Client: The target is the diversity-generating retroelement protein Avd, with this sequence: MNESPIYSRTYDFVAWLLPQAIKFPRAYRFTLAERVQRRALDFQETLVAAGLERGNWRAVRLREADTQLAQLRQTLRLCQELGLLTLRQYEHAAERLAEIGRLLGGWQKKLEATGSADGARRRVEQQSQELPRRLPEQEPPDEL

The starting minibinder is: QDVYDLSDEELEKKVDEQAKQALKGGLLKNFTEEEFKRLFRKLMKLSKKFEKNGGYTKEELKEEKSVLKEFESKLAQ

Structure prediction before any mutation:
Amino acid sequence: MNESPIYSRTYDFVAWLLPQAIKFPRAYRFTLAERVQRRALDFQETLVAAGLERGNWRAVRLREADTQLAQLRQTLRLCQELGLLTLRQYEHAAERLAEIGRLLGGWQKKLEATGSADGARRRVEQQSQELPRRLPEQEPPDEL
Amino acid sequence: QDVYDLSDEELEKKVDEQAKQALKGGLLKNFTEEEFKRLFRKLMKLSKKFEKNGGYTKEELKEEKSVLKEFESKLAQ
């Protein structure tokens, strides 16, 4: 599908990464390899959720995705330090995640600009502690 | 597998080599060399037990998860 580049970049990255984790030695398969796979898939799922949400709920999802991306980077650094990914593989992953991170930051920036008038009032009041609610009508992100 | 058949001496040599490589790369700013060696040695010993026994006990699995969590916590700094 010709959707936002963040989705295709993330799909391509996950499709590359999962076979690498499957190749880890058996001792790591049910711990570190599973952790790598889970964090990559959770990040992708959070991006999908952000596409289905709007307003404050989308913003919450995008912040969650940003945290998950940082956690994914840390897990991949550990894999490289333990010799489970080569330095070349780690550098490839880091470059792909840096590109995805720039797309995510751009999405967050555009969302803030769209709500600037309401955003000024909300910055004064601080972010609500309410849980995000699903909306019955949602549109795909137009910038993605 | 030959990596998991290491003698205690060979294992310690590999731990030393891996620690020096990791410190040279600068990714261990939040670790001392000895902290890295201690955690990596634990993982190597657990991996040897896994290969010898064909799996982990519940306690060994818990230990590996704890070691991995400690590594990630330090890297998050």
């Amino acid at each position: 599908m010709n959707e936002s580049p963040i989705y295709s970049r993330t799909y391509d990255f996950v499709a590359w990464l999962l076979p690498q984790a499957i190749k880890f030695p058996r001792a790591y398969r049910f711990t570190l390899a599973e952790r790598v796979q889970r964090r990559a898939l959770d990040f992708q799922e959070t991006l999908v959720a952000a596409g289905l949400e709007r307003g404050n709920w989308r913003a919450v999802r995008l912040r969650e995705a940003d945290t998950q991306l940082a956690q994914l980077r840390q897990t991949l650094r550990l894999c490289q330090e333990l010799g489970l990914l080569t330095l070349r593989q780690y550098e490839h992953a880091a470059e792909r995640l840096a590109e995805i991170g720039r797309l995510l930051g751009g999405w967050q920036k555009k969302l803030e600009a769209t709500g600037s008038a309401d955003g000024a009032r909300r910055r004064v009041e601080q972010q609500s502690q309410e849980l995000p609610r699903r909306l019955p009508e949602q549109e795909p992100p137009d910038e993605l | 597998q030959d990596v998991y058949d290491l003698s205690d001496e060979e294992l310690e040599k590999k731990v030393d080599e891996q620690a020096k490589q990791a410190l040279k790369g600068g990714l261990l700013k939040n670790f001392t060399e000895e902290e890295f060696k201690r955690l990596f040695r634990k993982l190597m010993k657990l991996s040897k037990k896994f290969e010898k026994n064909g799996g982990y006990t519940k306690e060994e699995l818990k230990e590996e998860k704890s070691v991995l969590k400690e590594f990630e916590s330090k890297l998050a700094q």

Consultant: Every structure and binding effect discussed here is a computer prediction rather than a measurement.

Client: In the first trial, does Phe50Met + Leu61Met damage the interface? The binder's Phe50 rests against target Arg26 and Ala27, while its Leu61 grazes target Thr31.

Consultant: Yes, predicted binding suffers. The variant has no reliable placement on the target, so its contacts are unknown. Losing the aromatic ring may matter, but the two mutations cannot be separated.

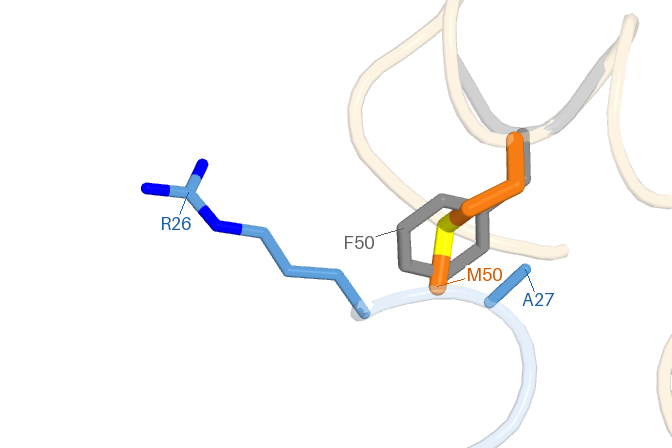
Phe50Met near Arg26 and Ala27, overlaid on the earlier pose, with the old side chain gray, the new one orange and target residues blue. Only one of the repeated predictions is pictured each time, with dashes for its possible hydrogen bonds; the text goes by what most predictions agree on, which may be fewer bonds.

Client: What is the expected effect of Glu64Tyr? Glu64 lies against target Thr31 and hydrogen-bonds to it.

Consultant: It is expected to diminish binding, and no dependable pose emerges. A bulky ring probably cannot reproduce the carboxylate's hydrogen bond.

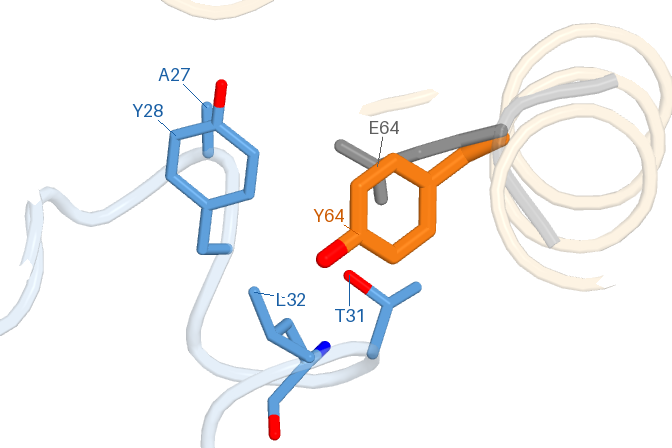
Glu64Tyr overlaid near target Tyr28, Thr31 and Leu32.

Client: Leu61 only brushes target Thr31. Does Leu61His bind better or worse than the best design so far?

Consultant: Worse, in the prediction, with an uncertain binding position. So faint a contact does not explain the loss.

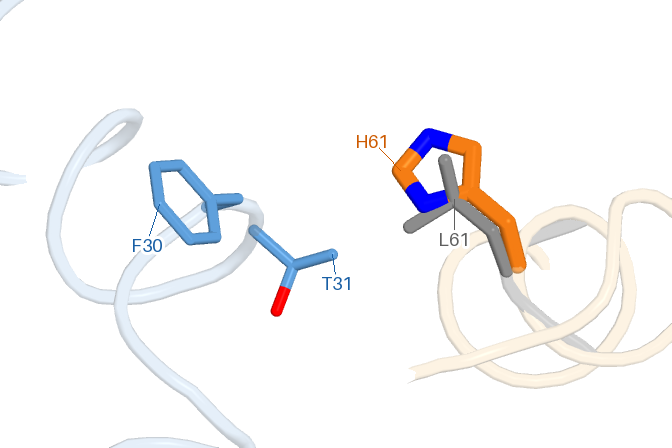
Leu61His overlaid near target Phe30 and Thr31.

Client: Is complex formation favoured by Phe50Gln + Glu72Asp? Phe50 contacts target Arg26 and Ala27. Glu72 forms salt bridges with target Arg35 and Arg39, hydrogen-bonds to Thr75 and touches Leu78.

Consultant: It is predicted to be disfavoured, with no trustworthy pose. Aspartate keeps the charge but may be too short to reach those partners, though the lost ring could also be responsible.

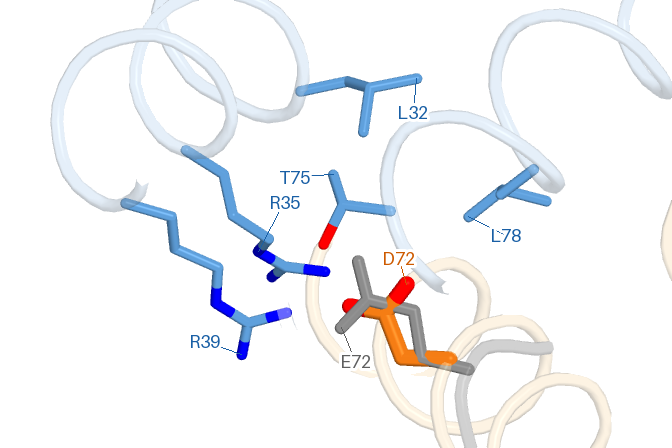
Glu72Asp overlaid near target Arg35, Arg39 and Thr75.

Client: Does Glu64Phe + Glu72Phe harm the interface? These glutamates bond to target Thr31 and to the arginine pair, respectively.

Consultant: Yes, binding likely suffers, and the complex is poorly defined. Phenylalanine's side chain offers neither their charge nor their hydrogen bonds, so either substitution could be costly.

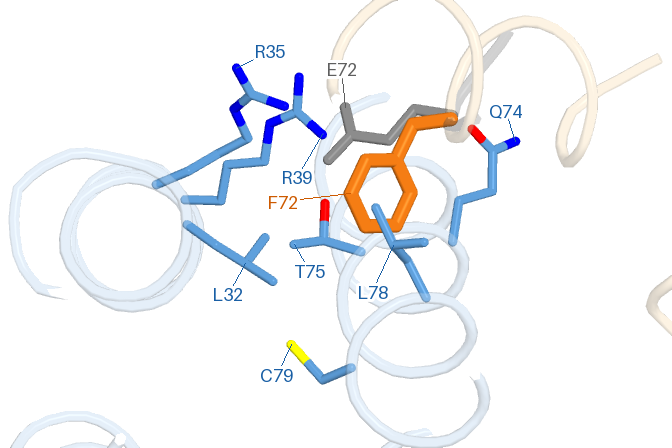
Glu72Phe overlaid near target Arg35, Arg39 and Leu78.

Client: What should I expect from Leu28Pro + Glu72Phe? The binder's Leu28, in a loop, skims target Glu81, and Glu72 bridges the arginines.

Consultant: Weaker predicted binding, without a credible pose. The missing salt bridges are a plausible cause, although proline may also distort the loop.

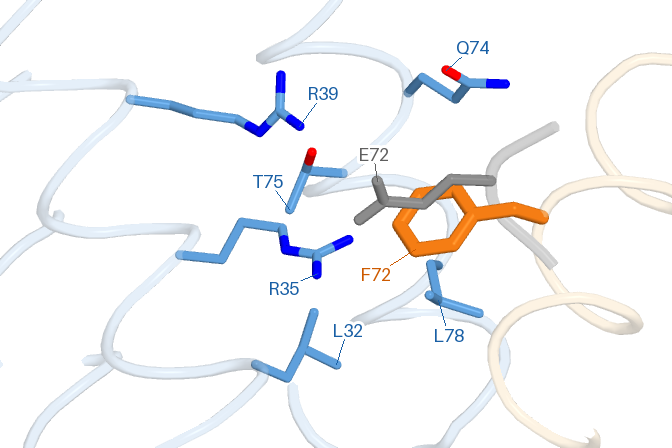
Glu72Phe beside target Arg35, Arg39 and Thr75.

Client: Is Ala22Gly + Leu68Met better or worse? Ala22 hardly reaches target Glu81, and Leu68 sits against target Leu32.

Consultant: Worse, as modelled, and the placement is unresolved. Glycine could loosen the first helix, or flexible methionine could fit less snugly than leucine.

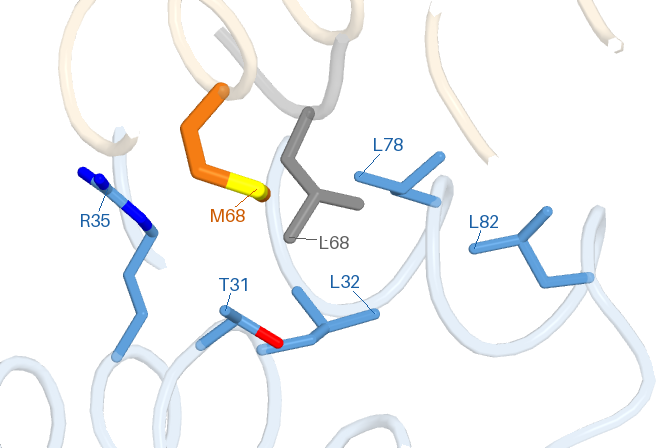
Leu68Met beside target Leu32, Arg35 and Leu78.

Client: Does Tyr4Phe + Glu72Asp favour the complex? Tyr4 just brushes target Pro25, while Glu72 holds the arginines and Thr75.

Consultant: The complex is predicted to be disfavoured, again lacking a reliable pose. I suspect the shortened acid, though it never appears alone.

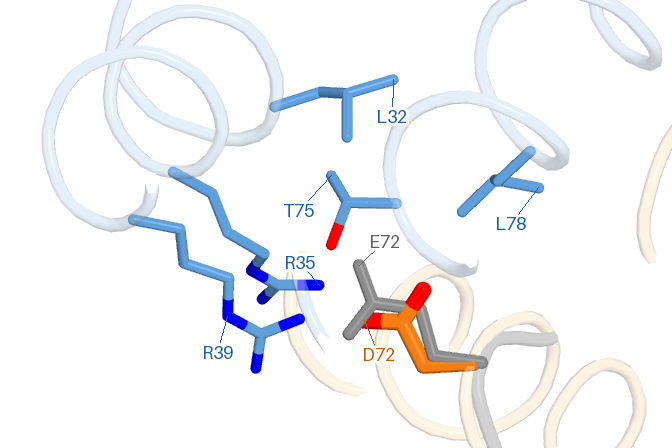
Glu72Asp overlaid near target Arg35, Arg39 and Leu78.

Client: Does Lys69Asp damage the interface? Lys69 makes slight contact with target Arg35.

Consultant: No, it likely benefits binding, and this becomes the best design so far. Asp69 forms a salt bridge with Arg35, so attraction plausibly replaces repulsion between positive charges. The binder also shifts, bringing its Phe36 onto target Leu82 and its Phe40 onto target Tyr28.

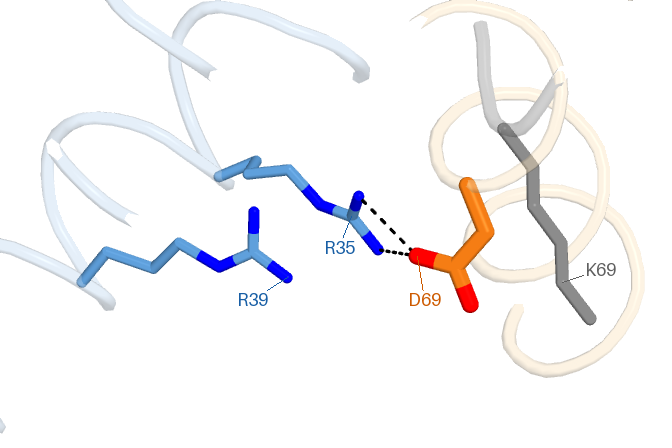
Lys69Asp beside target Arg35 and Arg39.

Client: What is the expected effect of adding Val67Ile? Val67 has no lasting contact with the target.

Consultant: It is expected to enhance binding and is carried forward. Ile67 makes no lasting contact either, but the pose moves, and the binder's Gln18 hydrogen-bonds to the backbone of target Glu81. Any benefit is presumably indirect, and the contacts leave it unexplained.

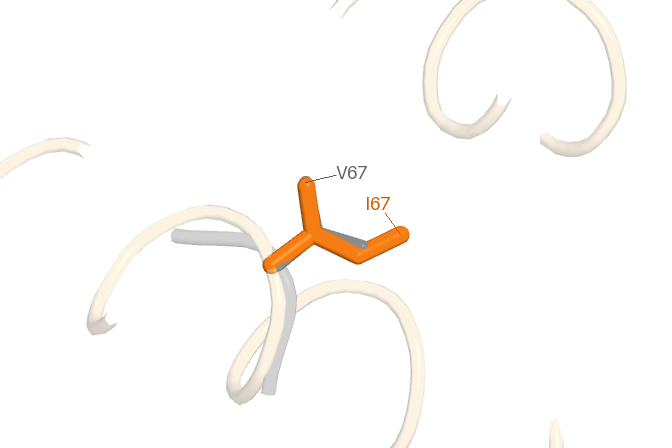
Val67Ile, with the old binder overlaid on the new pose and no target residue near enough to draw.

Client: Is Phe50Tyr + Tyr56Trp better or worse than the best design so far? Phe50 touches target Arg26 and Ala27, and Tyr56 touches Ala27.

Consultant: Better by prediction, so both stay. The binder repositions, with both rings against target Phe30 and Trp56 also against Thr31. Its Asp2 gains a salt bridge to target Arg26, and its Gln18 switches its hydrogen bond to target Tyr28. Larger aromatic surfaces may suit Phe30, but neither mutation can take sole credit.

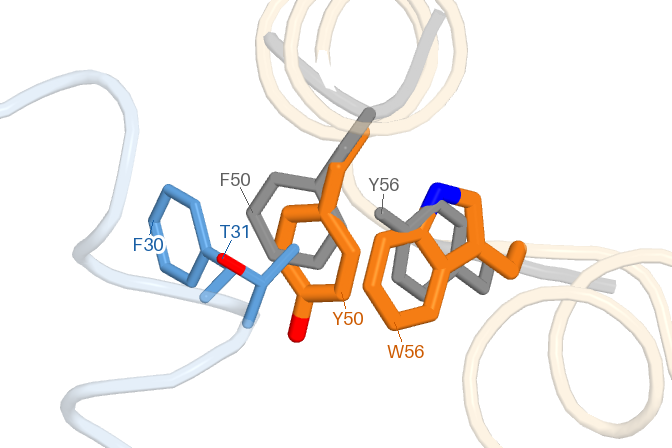
Phe50Tyr + Tyr56Trp near target Phe30 and Thr31, with the old binder overlaid on the new pose.

Client: Is complex formation favoured by Ala22Asn + Tyr50Glu? Ala22 grazes target Glu81, and Tyr50 lies on target Phe30.

Consultant: It is computed to be disfavoured. Asn22 hydrogen-bonds to the Glu81 backbone and Glu50 still touches Phe30, but the bonds to target Arg26 from Asp2 and to target Tyr28 from Gln18 disappear. An acid is probably a poorer partner for Phe30 than a ring.

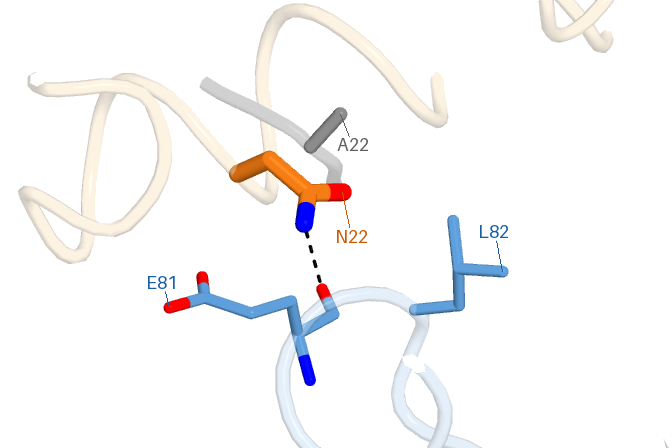
Ala22Asn beside target Glu81 and Leu82.

Client: Does Glu51Gly hurt the interface? Glu51 forms a salt bridge with target Arg26 and leans on Phe30.

Consultant: Yes, predicted binding suffers greatly. Gly51 keeps neither contact. Losing the charge pair probably matters, and glycine may also destabilize the second helix.

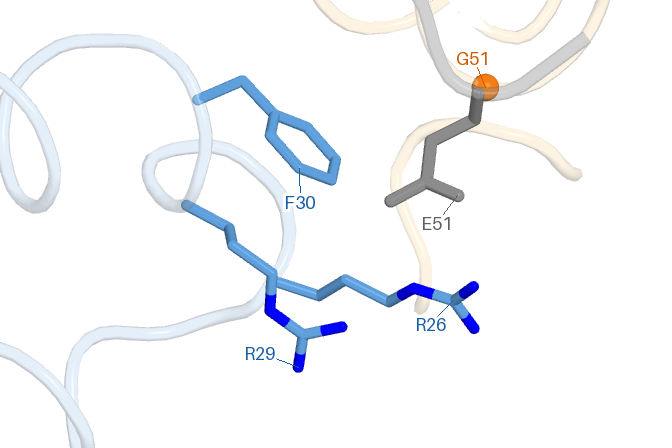
Glu51Gly beside target Arg26, Arg29 and Phe30.

Client: What would Leu68Phe do? Leu68 now nestles against target Leu32 and Arg35.

Consultant: It is expected to diminish binding sharply. Phe68 retains those neighbours and adds target Thr31 and Leu78, while the binder's Gln21 loses target Leu82 and Gly83. More contact need not mean a better fit, and this site may prefer leucine's size and shape.

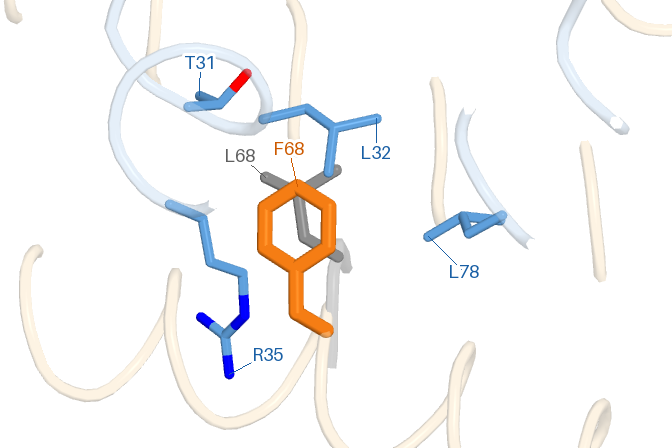
Leu68Phe among target Thr31, Leu32, Arg35 and Leu78.

Client: Is Asp2Glu + Lys14Leu better or worse? Asp2 pairs with target Arg26, and Lys14 has no persistent target contact.

Consultant: Predicted to be better, making it the best design so far. Glu2 preserves the salt bridge, Leu14 brushes target Ala27, and the binder's Leu75 gains target Gln74. A longer acid or one less positive charge could help, but these small contact changes do not settle the cause.

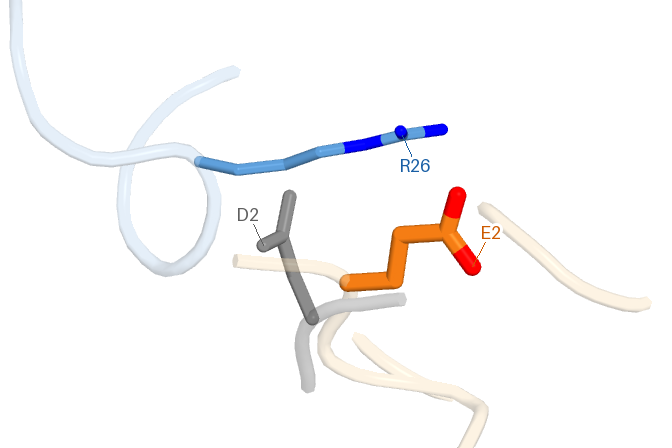
Asp2Glu beside target Arg26.

Client: Does Phe40Asp + Leu68Met favour the complex? Phe40 lies against target Tyr28, and Leu68 against target Leu32 and Arg35.

Consultant: It is strongly disfavoured in the prediction. Met68 keeps the same neighbours, and Asp40 hydrogen-bonds to Tyr28. That bond may poorly repay the loss of ring contact and the cost of burying a charge, though methionine could share the blame.

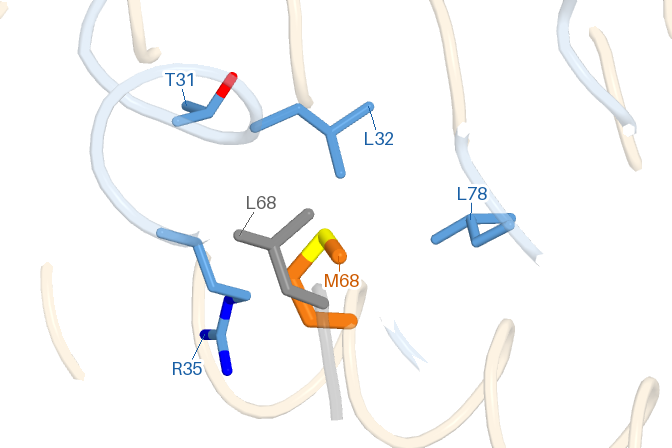
Leu68Met beside target Leu32, Arg35 and Leu78.

Client: Does Leu27Glu damage the interface? The binder's Leu27 touches target Leu78, and its backbone hydrogen-bonds to target Glu81.

Consultant: Yes, binding likely suffers badly. Glu27 keeps the backbone bond and gains a salt bridge with target Arg77, but leaves Leu78 and sits close to negatively charged Glu81. Repulsion and lost hydrophobic contact probably outweigh the new bridge.

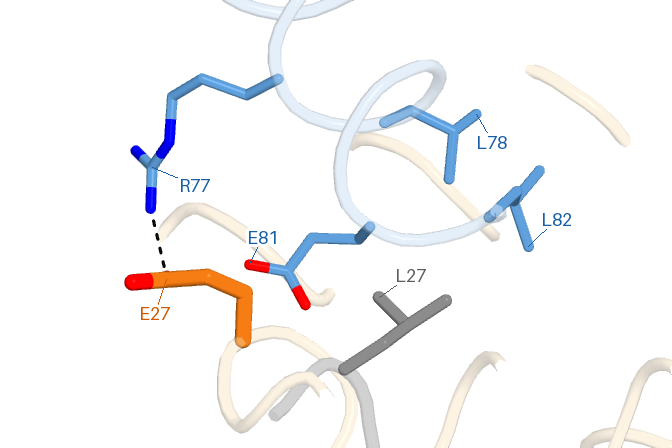
Leu27Glu among target Arg77, Leu78, Glu81 and Leu82.

Client: What is the expected effect of Tyr4Asp + Met44Phe? Tyr4 no longer contacts the target consistently, and Met44 rests on target Ala27.

Consultant: They are expected to enhance binding, and both are kept. Asp4 makes no stable contact, while Phe44 stays on Ala27. The binder's Phe40, Leu43 and Leu27 gain target Ala27, Tyr28 and Leu82, respectively. The ring may consolidate this hydrophobic patch, but its contribution is not isolated.

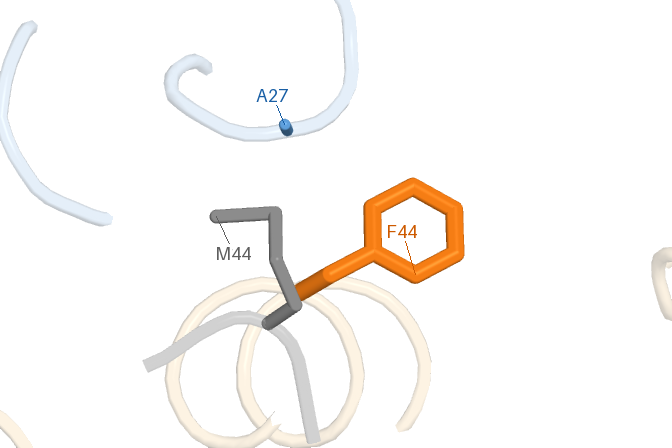
Met44Phe beside target Ala27.

Client: Is Ala19Leu + Gln21Ile better or worse? Ala19 has no regular target contact, and Gln21 skims target Glu81, Leu82 and Gly83.

Consultant: Far worse, by prediction. Both positions keep much the same contacts, but the binder's Leu27 loses target Leu78 and its Leu75 loses target Gln74. The added bulk may disturb nearby packing, though the contacts hardly explain so large a drop.

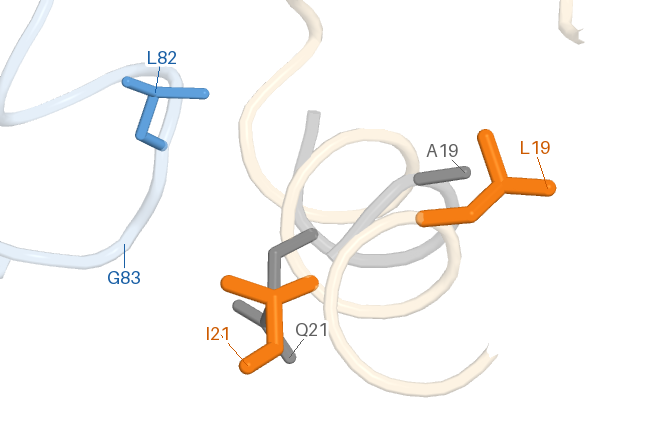
Ala19Leu + Gln21Ile near target Leu82 and Gly83.

Client: Which design comes out best overall?

Consultant: The one carrying Asp2Glu + Tyr4Asp + Lys14Leu + Met44Phe + Phe50Tyr + Tyr56Trp + Val67Ile + Lys69Asp. It is predicted to bind far better than the start, with a confidently modelled interface. Its sequence is: QEVDDLSDEELEKLVDEQAKQALKGGLLKNFTEEEFKRLFRKLFKLSKKYEKNGGWTKEELKEEKSILDEFESKLAQ

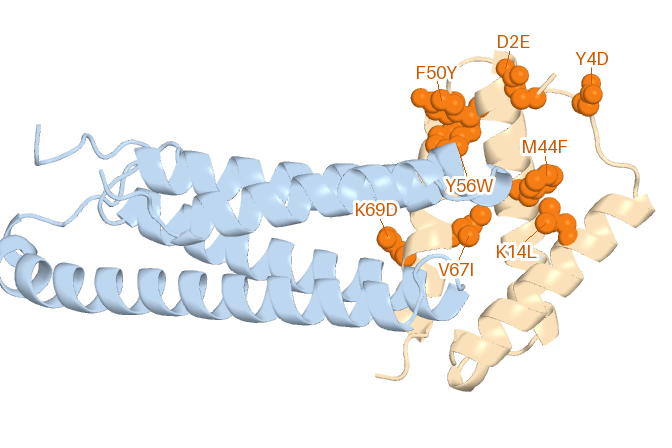
The final complex, with the target pale blue, the binder pale orange and side chains that differ from the start as orange spheres.

Client: What does this target want from a binder?

Consultant: The predictions favour acids facing its arginines: Glu51 for Arg26, Asp69 for Arg35, and Glu72 for Arg35 and Arg39. They also favour keeping the binder's Glu64 beside target Thr31.

Elsewhere they favour well-fitted hydrophobic side chains. The binder's Phe40, Leu43 and Phe44 cover the target's Ala27 and Tyr28 patch, where Gln18 adds a hydrogen bond. Its Tyr50 and Trp56 cover target Phe30 and Thr31, and its Leu68 fits against target Leu32. Its Leu27, Phe36, Phe71 and Leu75 share the surface around target Leu78 and Leu82.

They argue against an acid at binder position 27, glycine at 51, histidine at 61, rings at 64 or 68, and lysine at 69. Less certainly, because those mutations came in pairs, avoid removing the rings at 40 and 50 or shortening or neutralizing Glu72.